The target is thioredoxin from Eubacteriales.

Target sequence: MVKEILSGQFEREVLGAAKPVVADFWAPWCGYCRRMAPMFDRLEQQYGDKIDFVKINVDEHGDVAQRYNVDTIPRLVLFVGGEERSQASNPASQAEAEDWLKANGVL

Starting binder: NVLRFSGMSEEELEEAVREALRIYGNEEVFRKLKEMKEVLKRLPPEERREEFRRFMRELRREGLLANVNSPIFFELMYEYQLMLIERDERR

The predicted pose of the binder on its target:
């Protein structure tokens, strides 16, 4: 199940994670974010043993969004070893997200 | 020039603003945003963003809007203003 990052959890759960982390930066008012959620759930179901999949509500984590230059949503950000490796803005399909992960060496 | 938020249509942008205000504000804020459009129309475009930032601070100070410290939330609300102004100018 995709984990929602709560107040105070970003450093430990994302930057301190042992596996690669894919973070979905989203907001509850964002229609495209809601449309992407089923695809993100499917990615977790398929690859959750290899990659941690989390959600970050930008309205609750404005500092994190600013830190990583997330200025549009939905946006996926890949973290490996506590460092940002890549971002994907509003991927159009599960295949597009998978290709992005493969290109970045985590699939 | 209006920056479209994640490629939203005008209808999608308005729906996002309504949902954001359901969560963080109320119908009075939605009305005040419409009134603020008239204020912004009278300003040179380059002064609008800062004036809108002051307006948003005042809403939070008055307790009408939750204290959401998010640049993306600000941009959503500001994009809505620019959309309303542009729509008026097409008439």
């Amino acid at each position: 199940m995709v984990k929602e990052i709560l107040s105070g959890q970003f450093e430990r759960e994302v930057l301190g994670a042992a596996k690669p982390v894919v973070a979905d930066f989203w907001a509850p008012w964002c229609g495209y974010c809601r449309r992407m959620a089923p695809m993100f759930d499917r990615l977790e179901q398929q690859y959750g043993d290899k990659i941690d999949f989390v959600k970050i509500n930008v309205d609750e984590h404005g500092d994190v969004a600013q830190r990583y230059n997330v200025d549009t949503i939905p946006r996926l950000v890949l973290f490996v070893g506590g460092e940002e490796r890549s971002q994907a803005s509003n991927p159009a399909s599960q295949a597009e997200a998978e290709d992005w992960l493969k290109a970045n060496g985590v699939l | 020039n209006v920056l479209r938020f994640s490629g939203m249509s005008e209808e999608e942008l308005e729906e996002a603003v309504r949902e954001a205000l359901r969560i963080y504000g109320n119908e009075e804020v939605f009305r005040k945003l419409k009134e603020m459009k008239e204020v912004l129309k009278r300003l040179p475009p380059e002064e609008r963003r800062e004036e809108f930032r002051r307006f948003m601070r005042e809403l939070r100070r008055e307790g009408l809007l939750a204290n959401v410290n998010s640049p993306i939330f600000f941009e959503l609300m500001y994009e809505y203003q620019l959309m309303l102004i542009e729509r008026d100018e097409r008439r």

All the structures and binding effects described here come from computation, not from measurement.

Q: What is the call on the binder mutation p.Val68Asp: keep, cut, or indifferent?

A: Cut; predicted binding worsens. The binder's loop residue Val68 rests against the target's Asp59, whereas aspartate hardly reaches it, and the binder's Ser70 loses its hydrogen bond to the target's Val58 backbone. Repulsion between the two acids probably unsettles the loop.

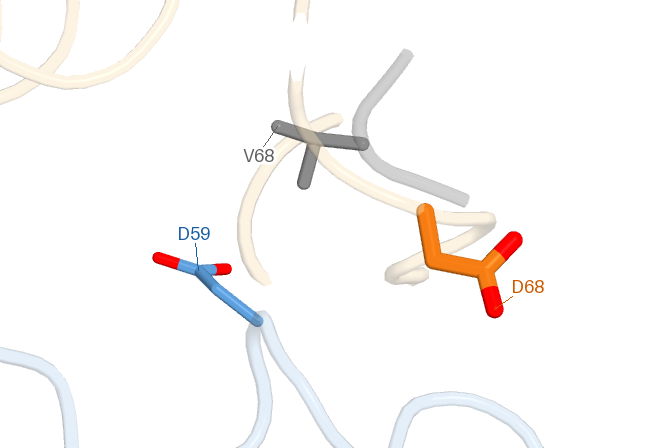
Binder mutation p.Val68Asp beside the target's Asp59, with the old side chain gray, the new one orange and target residues blue. Throughout, dashed lines are the polar contacts of just the one model drawn; a bond that most other predictions lack is treated as absent in the text.

Q: Would p.Leu76Met disrupt binding to the target?

A: No, it is predicted to enhance binding, and this variant becomes the current lead. Both side chains lie against the target's Trp29 from the binder's fourth helix, but now the binder's Phe73 meets that tryptophan too. Flexible methionine may fit the broad ring better than branched leucine.

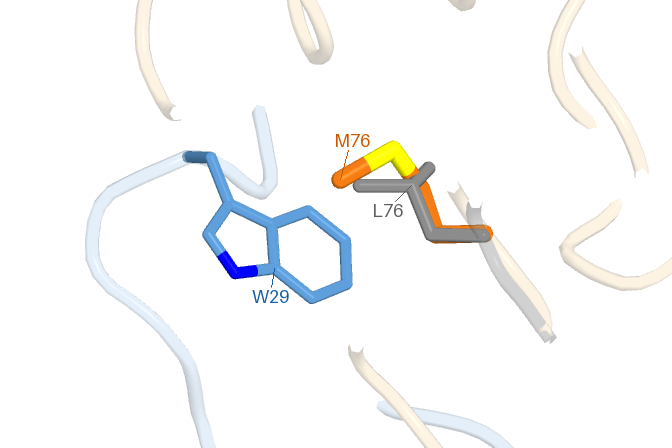
p.Leu76Met next to the target's Trp29.

Q: Which direction does binding move with p.Met8Phe + p.Ala16Asn + p.Glu19Arg + p.Met76Trp?

A: Sharply downward, in the prediction. The binder's Phe8 makes fuller contact with the target's Tyr32, while its Asn16 and Arg19 hydrogen-bond to the target backbone at Gly31 and Trp29, respectively. However, Arg19 nears the target's similarly charged Arg34, and although the binder's Trp76 still touches Trp29, its Phe73 no longer does. This trial cannot assign the loss to any one mutation.

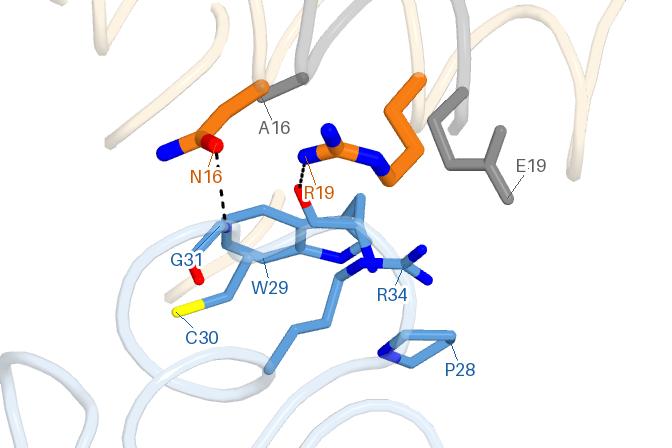
p.Glu19Arg and p.Ala16Asn with the target's Pro28, Trp29, Cys30, Gly31 and Arg34.

Q: Is the p.Ile72Met variant predicted to be the better binder here?

A: No, it is predicted worse. Ile72, in the binder's fourth helix, nestles among the target's Trp29, Val58, Val70, Asp71 and Ile73. Methionine adds the target's Thr72 but gives up Trp29, suggesting that isoleucine's compact shape suits this largely hydrophobic patch. A new salt bridge from the binder's Glu15 to the target's Arg34 does not compensate.

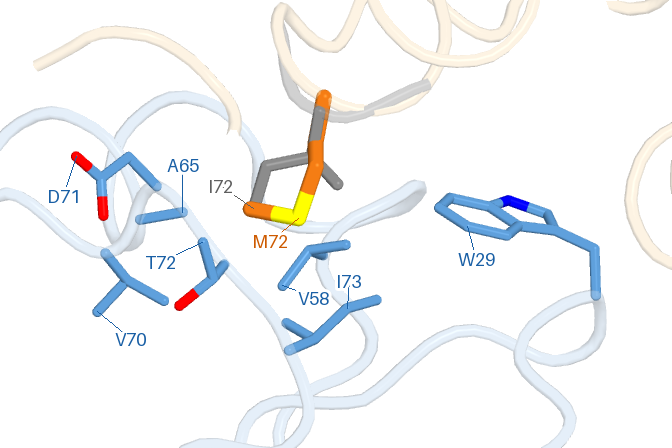
p.Ile72Met amid target residues including Trp29, Val58, Thr72 and Ile73.

Q: Which better describes p.Phe5Leu + p.Tyr24Asp + p.Gly63Leu + p.Met76Ala: stronger than the current lead, or weaker?

A: A far weaker binder by prediction, with no reliable placement on the target. In the current lead, the binder's loop residues Phe5 and Gly63 make no consistent contact, Tyr24 hydrogen-bonds to the target's Asp59, and Met76 lies on the target's Trp29. Putting an acid near Asp59 and shrinking a Trp29 partner could both hurt, but their effects are not separated here.

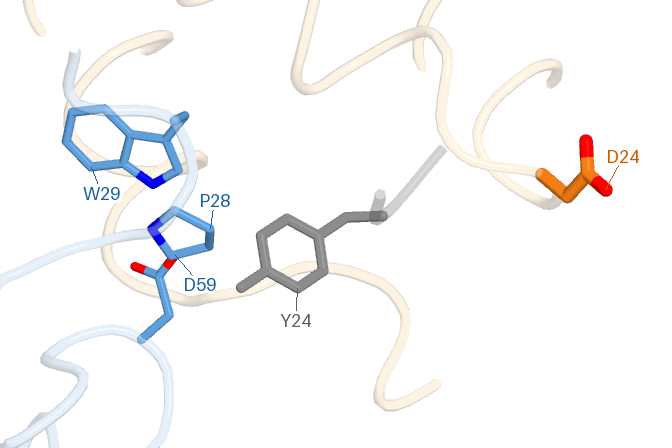
p.Tyr24Asp with the target's Pro28, Trp29 and Asp59, the variant overlaid on the earlier design's pose.

Q: What is the call on p.Met8Phe alone: keep, cut, or indifferent?

A: Indifferent; predicted binding is flat, so the current lead stands. Methionine in this binder loop only grazes the target's Tyr32. Phenylalanine settles against it, as does the binder's Glu12, yet the added contact brings no clear benefit.

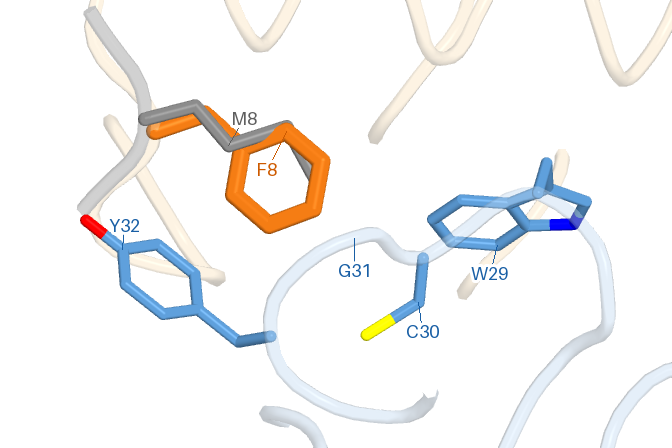
p.Met8Phe near the target's Trp29, Cys30, Gly31 and Tyr32.

Q: Would p.Ala16Leu disrupt binding to the target?

A: Yes, it is predicted to disrupt binding severely. Alanine and leucine both touch the target's Trp29 from the binder's first helix, and the binder's Ile23 now does too, so the contacts do not explain the drop. Possibly the helix lies too close to the target to accommodate leucine comfortably.

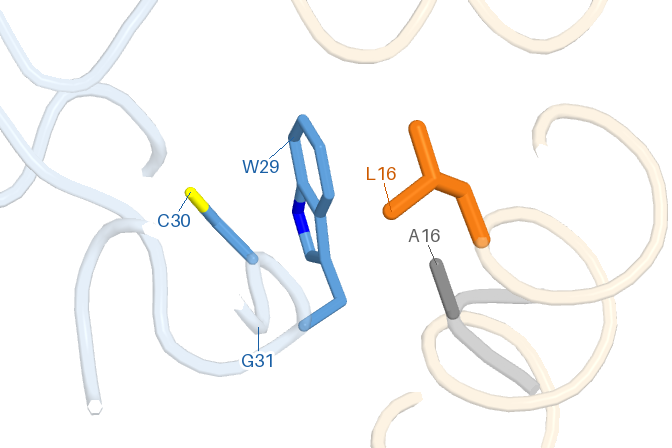
p.Ala16Leu facing the target's Trp29, Cys30 and Gly31.

Q: Which direction does binding move with p.Val2Phe?

A: Nowhere; the prediction stays about level. Val2, in the binder's N-terminal loop, has no lasting target contact, while phenylalanine reaches the target's Asp71. A hydrophobic ring probably gains little from an acidic neighbour.

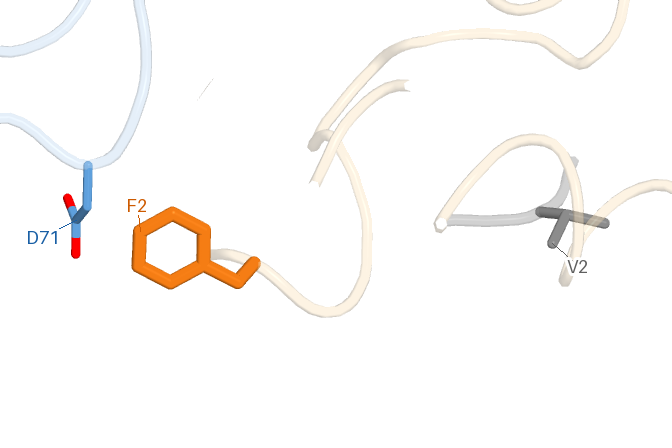
p.Val2Phe beside the target's Asp71, with the old binder overlaid on the new pose.

Q: Is the p.Glu12Trp variant predicted to be the better binder here?

A: No, it is predicted comparable and is not carried forward. Glu12, in the binder's first helix, forms a salt bridge with the target's Arg35. Tryptophan instead leans on the target's Tyr32, joined by the binder's Met8. The lost charge pair and the new packing may roughly cancel.

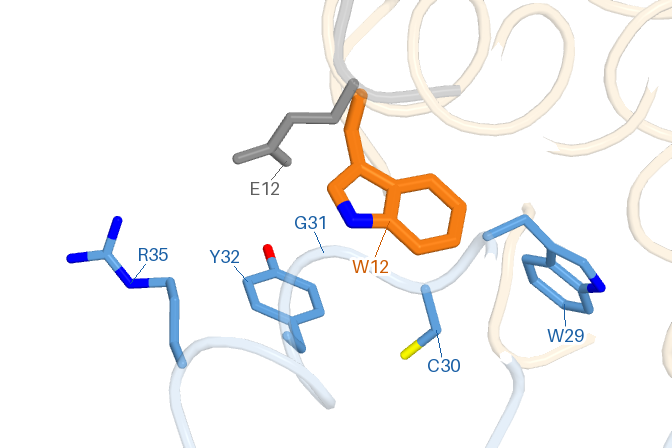
p.Glu12Trp with target residues including Tyr32 and Arg35.

Q: Is p.Met76Ala alone a stronger binder than the current lead, or a weaker one?

A: A weaker one, as modelled. Alanine still touches the target's Trp29 but presumably covers less of the ring. Since methionine also outperforms leucine, this binder position seems to reward both reach and flexibility.

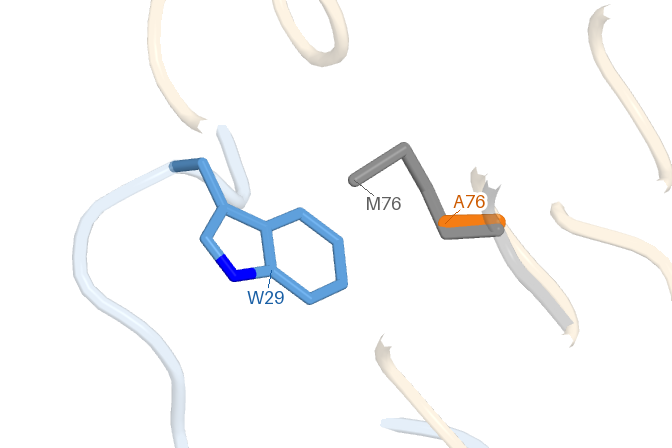
p.Met76Ala next to the target's Trp29.

Q: What is the call on p.Ile72Phe: keep, cut, or indifferent?

A: Cut; predicted binding worsens greatly. Phenylalanine retains all of isoleucine's target partners and adds the target's Thr72. Nearby, though, the binder's Ser70 loses its hydrogen bond to the target's Val58, and the binder's Phe73 leaves the target's Trp29. The ring may wedge its neighbours away, so, as with methionine, reaching further does not mean fitting better.

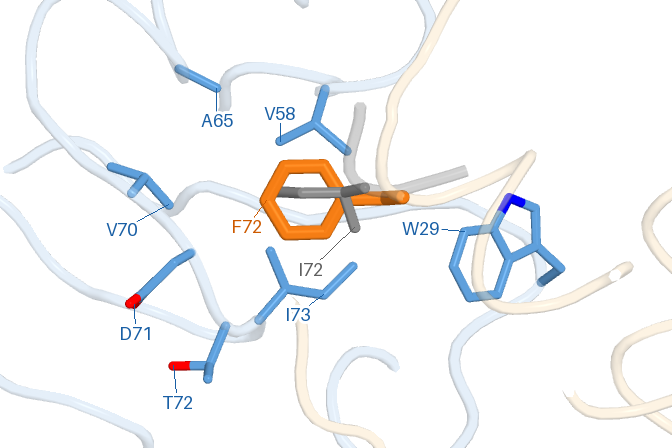
p.Ile72Phe amid target residues including Trp29, Val58, Thr72 and Ile73.

Q: Would p.Glu19Arg alone disrupt binding to the target?

A: No, predicted binding looks undisturbed, and the current lead is retained. Both residues lie along the target's Trp29 from the binder's first helix, probably using their nonpolar stems. Arginine also touches the target's Arg34, with no evident net cost from the like charges. With p.Met8Phe also neutral alone, the earlier combined loss points toward p.Ala16Asn, p.Met76Trp or an interplay among the mutations.

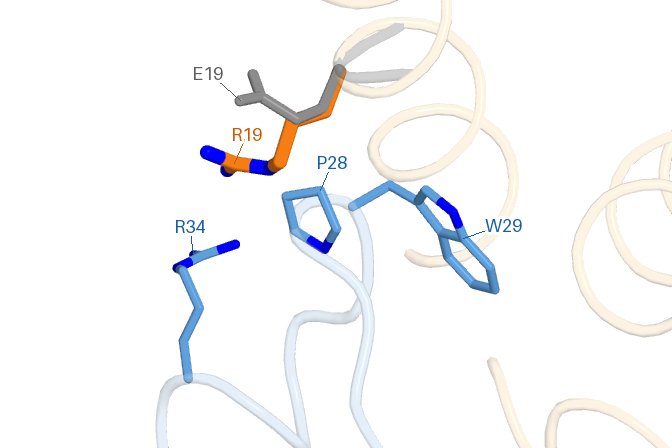
p.Glu19Arg with the target's Pro28, Trp29 and Arg34.

Q: Which direction does binding move with p.Ala20Phe?

A: Steeply downward in the prediction, leaving no trustworthy bound arrangement. The binder's Ala20 sits against the target's Trp29, one helical turn from the binder's Ala16. Here too, there is probably little room for a large side chain.

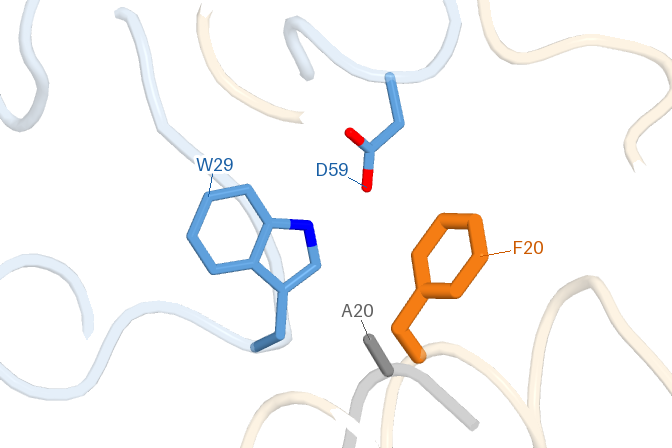
p.Ala20Phe near the target's Trp29 and Asp59.

Q: Is p.Met8Phe + p.Val68Ile + p.Pro71Gly + p.Glu75Met predicted to be the better binder here?

A: Yes, it is predicted better, and all four mutations enter the current lead. The binder's Phe8 and Glu12 again meet the target's Tyr32, and its Ile68 keeps valine's contact with the target's Asp59. In the binder's fourth helix, Gly71 gives up proline's contact with the target's Gln66, while position 75 has no regular target partner before or after. Because p.Met8Phe alone is neutral, the gain likely involves the other mutations, but the contacts do not reveal which.

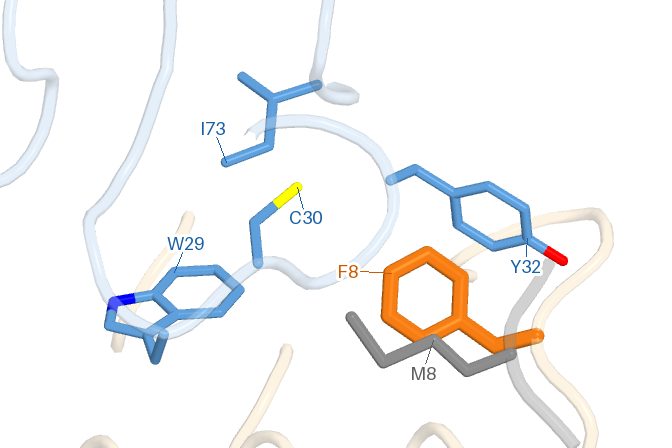
p.Met8Phe with the target's Trp29, Cys30, Tyr32 and Ile73.

Q: Which better describes the p.Ile23Val variant: stronger than the current lead, or weaker?

A: Weaker, according to the prediction. Both residues touch the target's Pro28 from the binder's first helix, but the shorter valine may cover the proline less well. New contacts from the binder's Tyr24 to Pro28 and from its Phe73 to the target's Asp59 do not make up the difference.

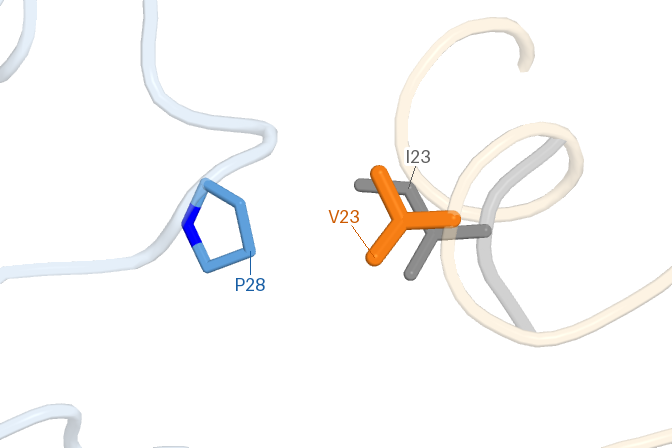
p.Ile23Val against the target's Pro28.

Q: What is the call on p.Leu3Phe + p.Ala16Glu + p.Ser70Gln + p.Ile72Val: keep, cut, or indifferent?

A: Cut; predicted binding is far worse, and the binder's position becomes uncertain. In the current lead, the binder's Leu3 has no stable contact, and its Ser70 only brushes the target's Val58, Asp59 and Gly62. Its Ala16 and Ile72 both adjoin the target's Trp29 and have already proved sensitive, making them plausible, though unconfirmed, sources of the loss.

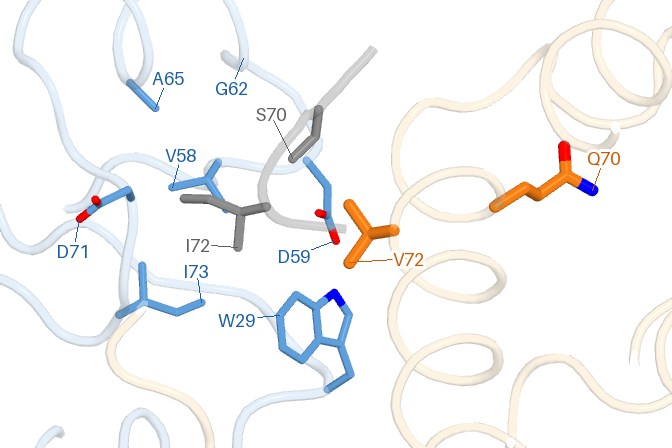
p.Ile72Val and p.Ser70Gln with target residues including Trp29, Val58, Asp59 and Gly62, the variant overlaid on the earlier design's pose.

Q: Would p.Gly7Glu + p.Phe8Met + p.Phe55Arg + p.Asn69Ser disrupt binding to the target?

A: Yes, a large disruption is predicted. The binder's loop loses both Gly7's backbone hydrogen bond to the target's Tyr32 and Phe8's contact with it, and the binder's Ala16 parts from the target's Trp29. Position 55, in the binder's third helix, engages the target in neither form.

Where the binder's Asn69 merely skims the target's Asp59 and Gly62, serine hydrogen-bonds to both backbones. The binder's Asn1, Leu3 and Glu15 also gain the target's Ser89, Tyr32 and Arg34, respectively. These additions apparently cannot replace the hold around Trp29 and Tyr32, though no single mutation can be blamed.

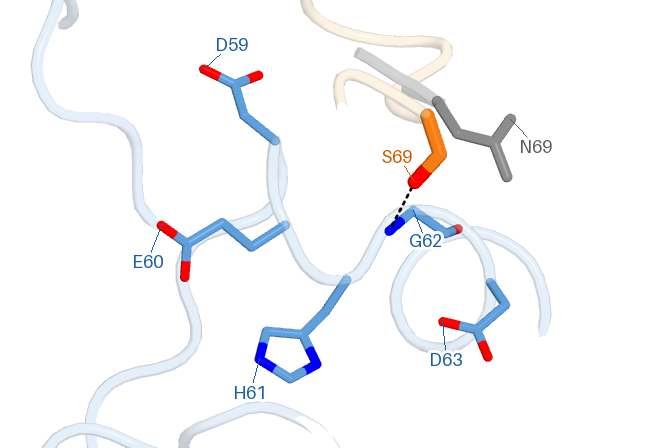
p.Asn69Ser beside the target's Asp59, Glu60, His61, Gly62 and Asp63.

Q: Which direction does binding move with p.Phe8Trp?

A: Upward in the prediction, making this the current lead. The binder's Phe8 rests on the target's Tyr32, while tryptophan also reaches the target's Trp29 and Cys30. Spanning these residues may be why the larger ring helps where phenylalanine alone does no better than methionine.

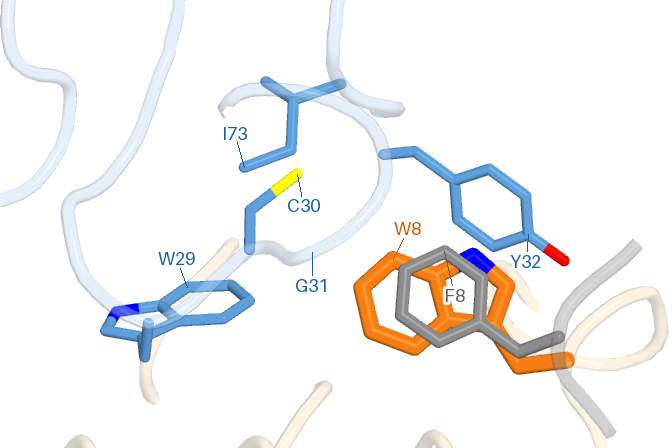
p.Phe8Trp with the target's Trp29, Cys30, Gly31, Tyr32 and Ile73.

Q: Which design is best overall?

A: That last variant, predicted to bind far better than the start and with a confidently modelled interface. Relative to the start, it carries p.Met8Trp + p.Val68Ile + p.Pro71Gly + p.Glu75Met + p.Leu76Met.

Final binder: NVLRFSGWSEEELEEAVREALRIYGNEEVFRKLKEMKEVLKRLPPEERREEFRRFMRELRREGLLANINSGIFFMMMYEYQLMLIERDERR

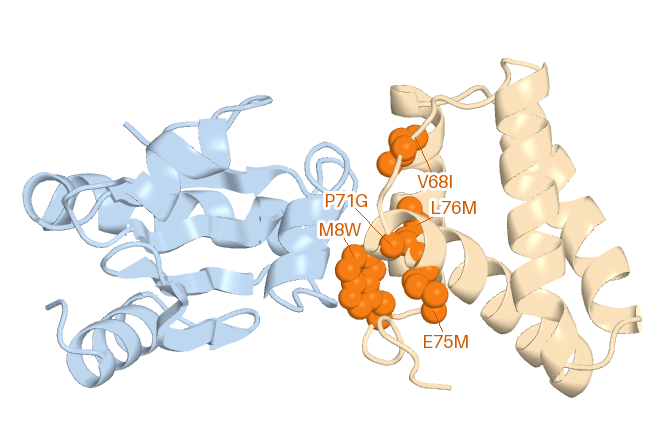
The whole final complex, with the target pale blue, the binder pale orange and side chains that differ from the start as orange spheres.

Q: What does this target want from a binder?

A: The predictions favor a close, mostly hydrophobic fit around the target's Trp29. On the binder, that means small alanines at 16 and 20, compact isoleucine at 72 and flexible methionine at 76, supported by Phe5 and Phe73. Tryptophan at 8 extends the fit to the target's Cys30 and Tyr32, and isoleucine at 23 covers the target's Pro28. Beside the target's Val58 and Asp59, the best design keeps an uncharged side chain at 68 and hydrogen bonds from its Ser70 and Tyr24. Binder positions 2, 12 and 19 tolerate the substitutions tried singly, without gain.

The predictions disfavor bulk at binder positions 16, 20 and 72, shorter side chains at 23 and 76, and an acid at 68. Extra contacts seem to offer little when they disturb the fit around the target's Trp29.